Q: What is the target, and where does the binder sit?

A: It is HypA, a bacterial hydrogenase maturation factor. A nanobody, numbered sequentially here, sits against a helical face and the neighbouring strands. All structures and binding effects come from computation, not measurement.

Q: These are the sequences.

Target: MHEVSIAQSLIQILEDEMGQFENAHLKSVRVRVGELSGVVPDALLFAFEVCSKGTVADGAVLHIEEVSARGFCNVCKEEFQLEVPFLICPKCGTSDIEVLSGRELEIDNMDVENEE

Starting nanobody: QVQLVESGGRLVQTGGSLRLSCAASGDDFLNYRMGWFRQAPGKEREFVAAISARVGKTYYADSVAGRFTISRDNAKNTVALQMNSLKPEDTAIYYCAAKRARSILPEYAYWGQGTQVTVSS

What does the nanobody mutation I104R do?

A: In CDR3, Ile104 nestles among target Ile6, Leu10, Ile13, Val31, Leu105 and Ile107. The mutation is predicted to be very harmful. No reliable binding mode emerges, probably because this greasy pocket cannot accommodate a charge.

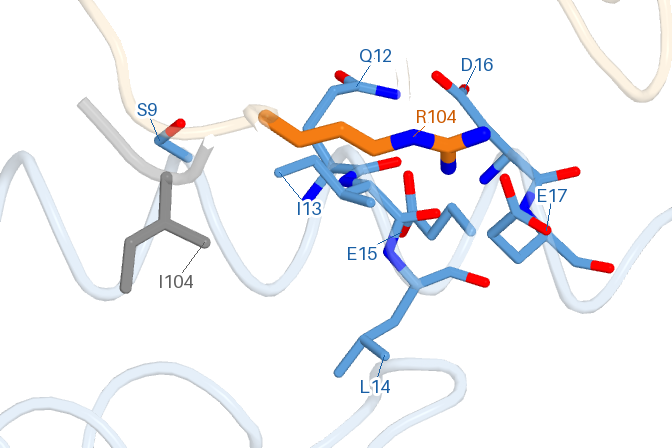
I104R overlaid on the starting pose near target Ser9 and Ile13, with the old side chain gray, the new orange and target residues blue. Dashes in these pictures mark polar contacts in a single prediction; a bond that most other predictions lack is treated as absent in the text.

Q: And L105F?

A: The binder's Leu105 rests against the target's Leu105, and its backbone hydrogen-bonds to target Ser9. Predicted affinity hardly moves. Phenylalanine keeps the leucine contact without that bond, so extra bulk apparently adds little.

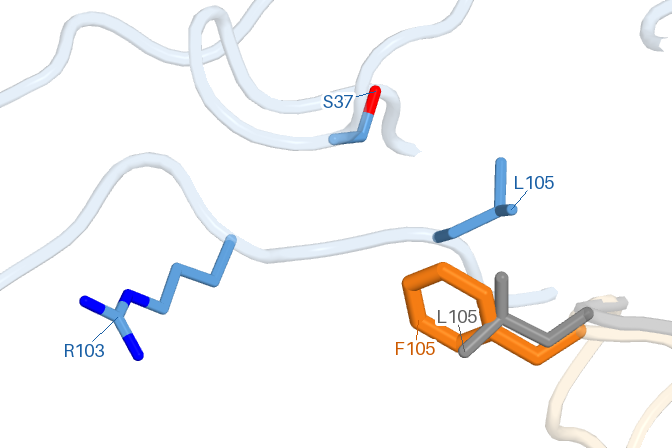
L105F beside target Ser37, Arg103 and Leu105.

Q: What about L105A?

A: Trimming that same leucine is predicted to be helpful, and Ala105 enters the working design. It only grazes target Ser9 and Leu105. A large side chain seems unnecessary here, though the contacts do not explain the gain.

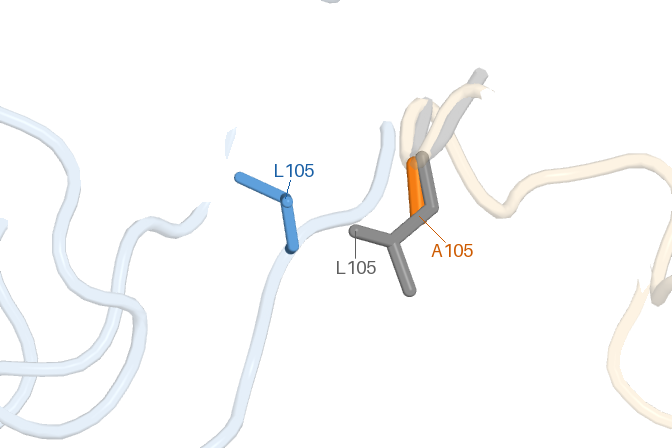
L105A beside target Leu105.

Q: How does Y59F fare?

A: Tyr59, in CDR2, touches and hydrogen-bonds to target Gln12 and Asp16. The mutation is expected to hurt. Phenylalanine retains only contact with Gln12, suggesting that the hydroxyl matters.

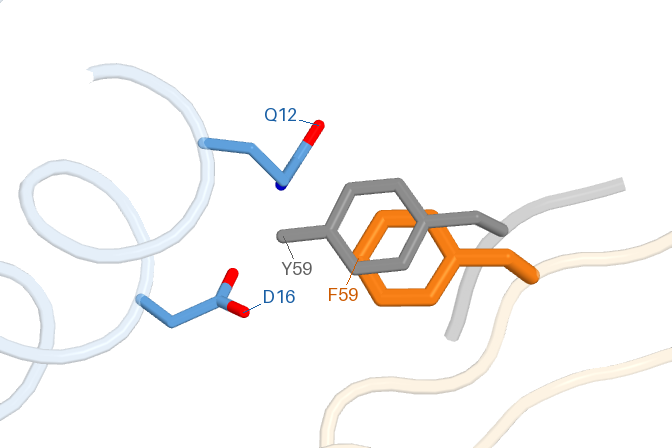
Y59F with target Gln12 and Asp16.

Q: And R33L?

A: Arg33, in CDR1, forms a salt bridge with target Asp16. The modelled interface deteriorates. Leucine finds no lasting contact, and the aspartate's loss of a positive partner is the likely cost.

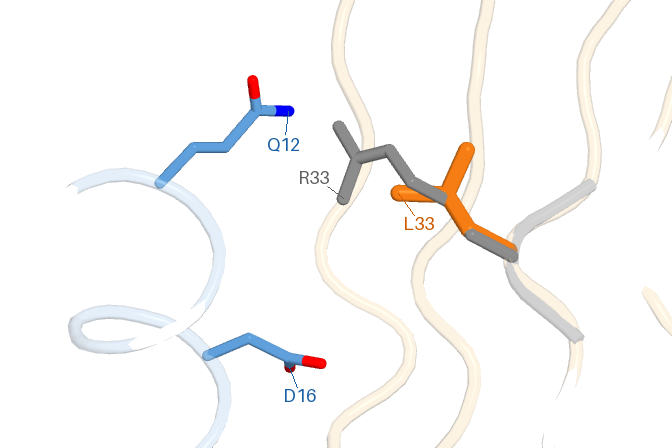
R33L near target Gln12 and Asp16.

Q: What happens with I104L?

A: Replacing the pocket isoleucine with its isomer is predicted to weaken binding. Leucine still occupies the pocket, but loses target Ile13, and hydrogen bonds to target Ser9, Gln12 and Ile107 disappear. Shape seems to matter alongside hydrophobicity.

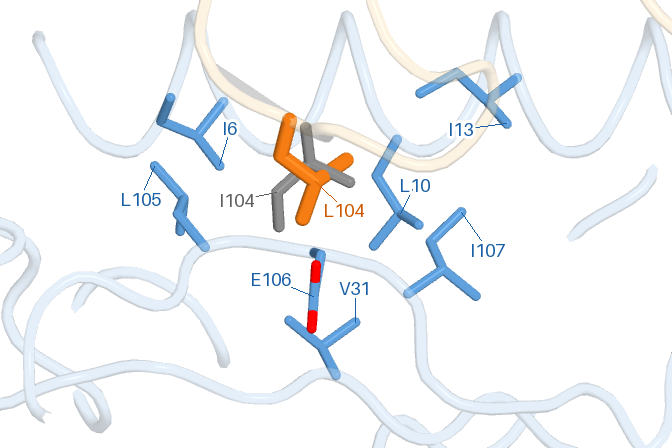
I104L among target Ile6, Leu10, Ile13, Val31, Leu105 and Ile107.

Q: And V55R?

A: Val55, in CDR2, brushes target Asp16 and Gln20. The mutation is predicted to be harmless, without real benefit, so valine stays. Arginine bonds to the Asp16 backbone and meets Gln20, perhaps offset by binder Ile104 losing target Ile13.

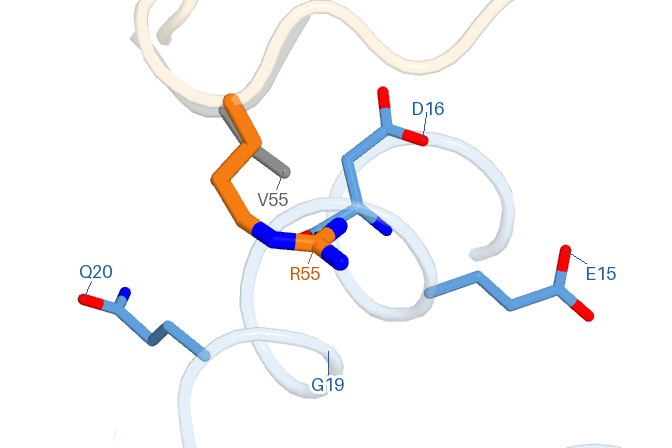
V55R near target Asp16 and Gln20.

Q: What about S52K+S103R+I104Q?

A: Ser52, in CDR2, touches target Asp16; Ser103 skims target Ser9, Ile13, Leu105 and Glu106; Ile104 fills the pocket. Predicted affinity falls sharply, and the nanobody has no dependable placement. Polar glutamine in the pocket is a plausible cause, though this round cannot isolate it.

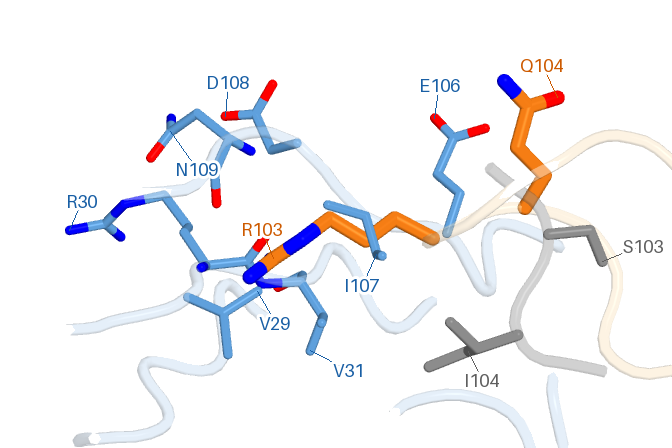
I104Q and S103R overlaid on the working design's pose, near target Val31, Glu106 and Ile107.

Q: And S52R+S103A+I104T?

A: Changing those same residues this way is expected to hurt badly. Again no trustworthy complex forms. Threonine may be too small and polar for the pocket, but a long, charged residue at 52 could also contribute.

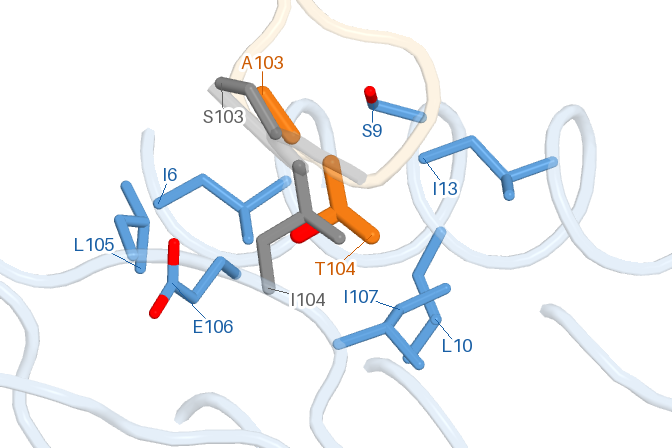
I104T and S103A overlaid on the working design's pose, near target Ile6, Leu10 and Ile13.

Q: How about S52P+R54N+R102F?

A: Ser52 meets target Asp16, Arg54 pairs with target Glu17, and Arg102 hydrogen-bonds to the backbone of target Ile107. The modelled interface improves, and all three join the working design. Pro52 keeps the Asp16 contact, while Asn54 bonds to Glu17 and the Asp16 backbone and touches target Gln20. Phe102 preserves the backbone pairing and lies against target Ile13, Glu17 and Ile107. Covering those isoleucines may help, but the credit belongs to the set.

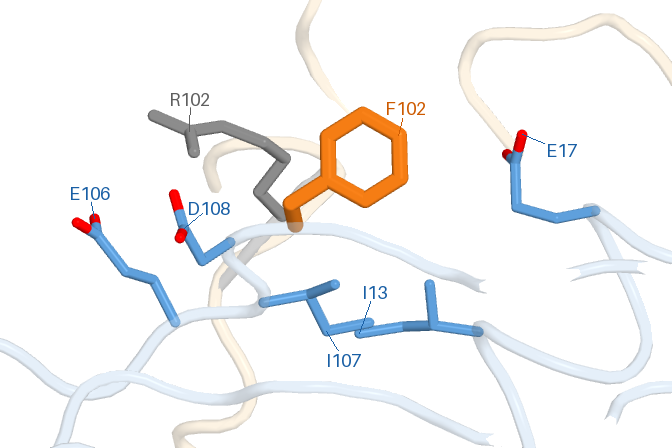
R102F with target Ile13, Glu17 and Ile107.

Q: What does Y59D do?

A: Tyr59 still bonds to target Gln12 and Asp16. The mutation is predicted to be harmful. Aspartate scarcely reaches Gln12, and binder Pro52 and Asn54 lose contacts too. It is probably too short, and may be repelled by Asp16.

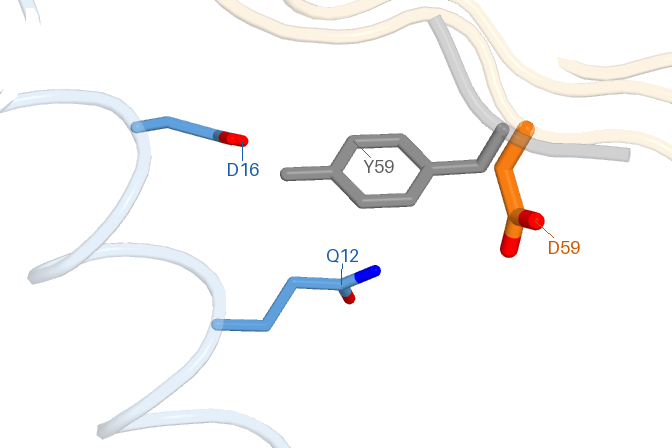
Y59D near target Gln12 and Asp16.

Q: And P106F?

A: Pro106, in CDR3, lies against target Ser5 and Ile6. Predicted affinity falls steeply. Phenylalanine keeps only Ser5, and proline's compact ring may be needed both to fit and to shape the loop.

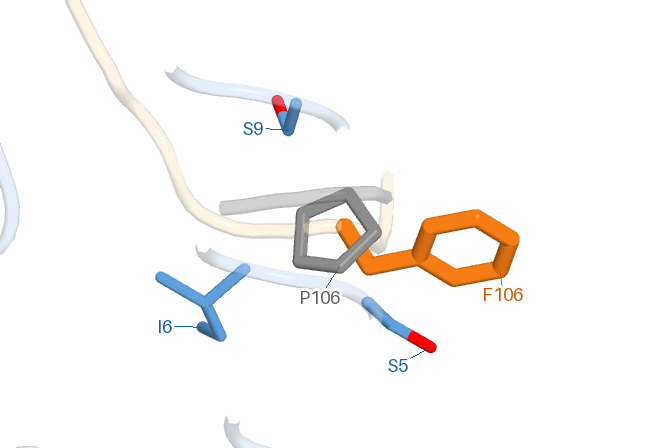
P106F beside target Ser5, Ile6 and Ser9.

Q: What about R33W?

A: Replacing the arginine paired with target Asp16 is predicted to weaken binding greatly. Tryptophan touches target Gln12 and Asp16, but the salt bridge goes, as does binder Tyr59's bond to Gln12. Bulk seems a poor substitute for charge.

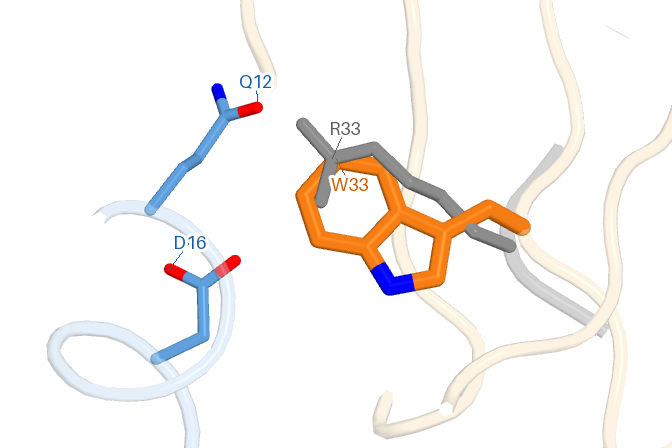
R33W with target Gln12 and Asp16.

Q: And V55G?

A: Val55 now has no persistent target contact. The mutation is expected to help, and the working design takes it. Glycine makes none either, so contacts offer no explanation; its backbone freedom might suit the CDR2 turn.

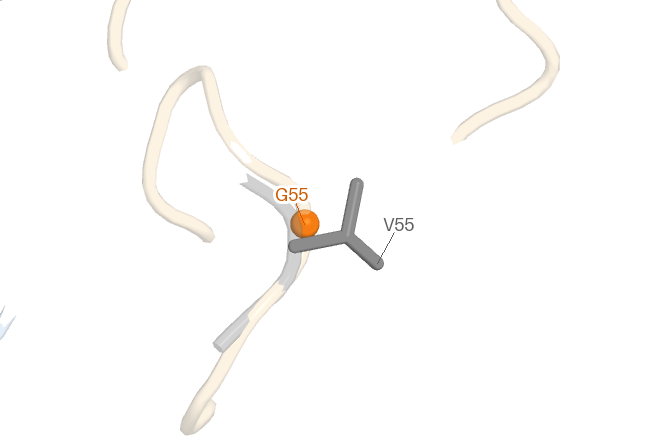
V55G, with no target residue close enough to draw.

Q: How does S103R fare alone?

A: Ser103 lightly touches target Ser9, Ile13, Leu105 and Glu106. The modelled interface is about as good as before, so serine stays. Arginine bonds to the backbone of the target's Arg103, while binder Pro106 loses its contacts, possibly an even trade.

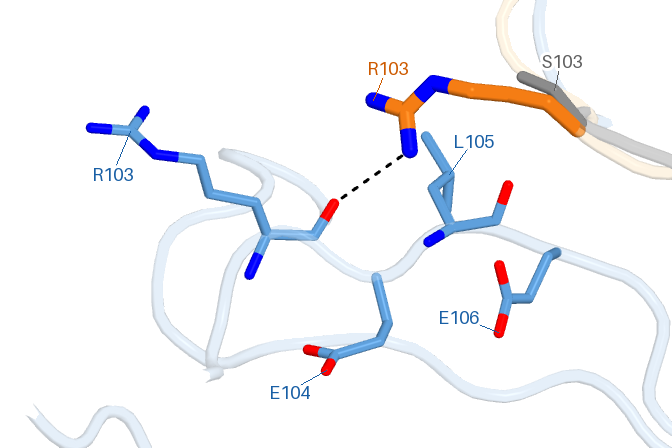
S103R near target Arg103, Glu104, Leu105 and Glu106.

Q: And N54S+F102L+I104V?

A: Asn54 touches target Gln20, Phe102 covers target Ile13, Glu17 and Ile107, and Ile104 holds the pocket. Predicted affinity falls. Serine keeps Gln20, but leucine retains only Ile107, and valine gains Ile13 while losing target Val31. The smaller side chains may fill the site less well, though their effects cannot be separated.

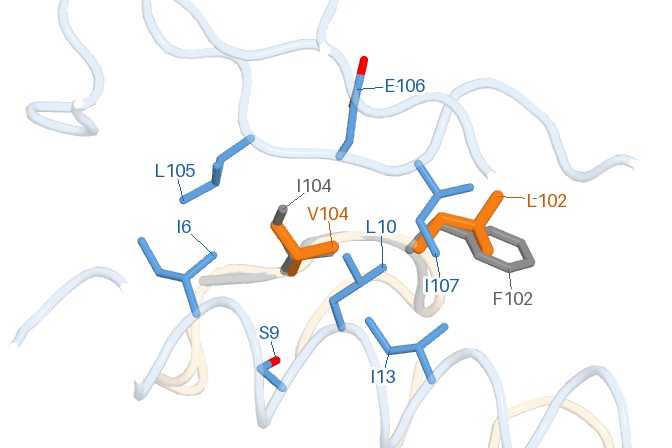
I104V and F102L near target Ile6, Leu10, Ile13 and Ile107.

Q: What about Y59N+A105S+P106A?

A: Tyr59 bonds to target Gln12 and Asp16, Ala105 grazes target Ser9 and Leu105, and Pro106 meets target Ser5 and Ile6. The modelled interface deteriorates markedly. Ser105 gains a backbone bond to Ser9, but Asn59 loses tyrosine's bonds and Ala106 loses Ile6. Both losses echo earlier rounds and may contribute.

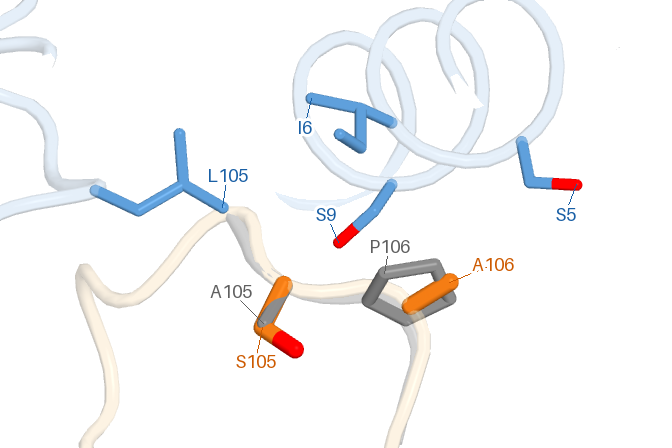
P106A and A105S near target Ser5, Ile6, Ser9 and Leu105.

Q: And R33K+F102L+P106S?

A: Arg33 pairs with target Asp16, Phe102 covers target Ile13, Glu17 and Ile107, and Pro106 meets target Ser5 and Ile6. The combination is predicted to be very harmful. Lysine hardly reaches Asp16, leucine loses Ile13, and serine has no stable contact. Binder Lys99 and Ile104 also lose their bonds to target Ser9, so the damage may be shared.

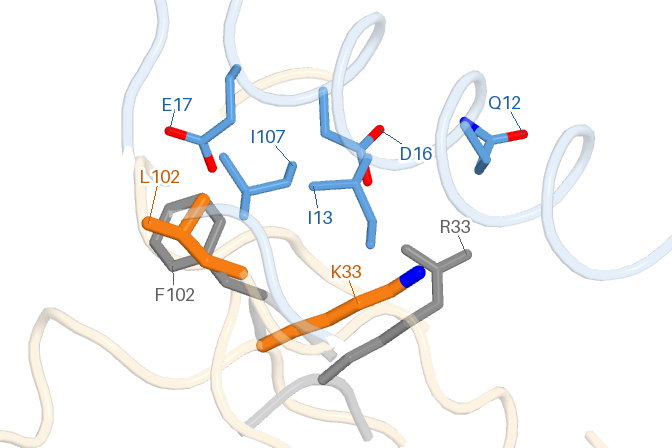
F102L and R33K near target Ile13, Asp16, Glu17 and Ile107.

Q: What does I104M+A105L+P106Y do?

A: Ile104 sits in the pocket, Ala105 skims target Ser9 and Leu105, and Pro106 rests on target Ser5 and Ile6. Together these mutations are expected to hurt severely. Leucine meets target Leu105, but methionine loses target Ile107, and tyrosine merely brushes Ser9, which loses its bond to binder Lys99. The bulkier loop probably seats poorly.

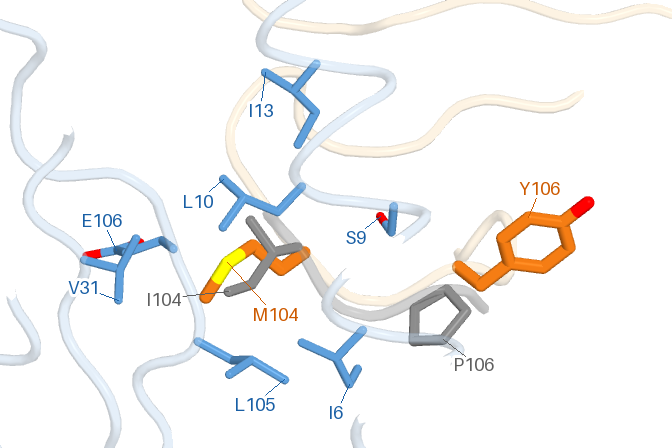
I104M and P106Y near target Ile6, Ser9, Leu10 and Val31.

Q: Which design comes out best?

A: The one carrying S52P+R54N+V55G+R102F+L105A, predicted to bind far more strongly than the start, with a confidently modelled interface.

Final nanobody: QVQLVESGGRLVQTGGSLRLSCAASGDDFLNYRMGWFRQAPGKEREFVAAIPANGGKTYYADSVAGRFTISRDNAKNTVALQMNSLKPEDTAIYYCAAKRAFSIAPEYAYWGQGTQVTVSS

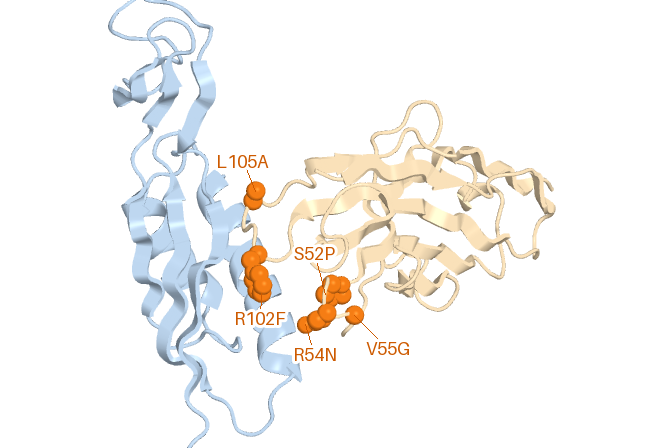
The final complex, with the target pale blue, the binder pale orange and changed side chains as orange spheres.

Q: What does this target want from a binder?

A: The predictions favor isoleucine at binder position 104, in the hydrophobic pocket around target Ile6, Leu10 and Val31, with backbone bonds to target Ser9 and Leu105. Nearby, they favor Pro106 against target Ser5 and Ile6, and a small alanine at 105. On the helix's polar side, they favor Arg33 pairing with target Asp16 and Tyr59 bonding to target Gln12 and Asp16. Binder Lys99 bonds to target Ser9, but is never varied.

Binder Phe102, covering target Ile13 and Ile107, is favored as a set with Pro52 and Asn54, and glycine suits 55. The predictions argue against charge or reshaping at 104, a bulky ring at 106, and giving up Arg33's salt bridge or Tyr59's hydrogen bonds.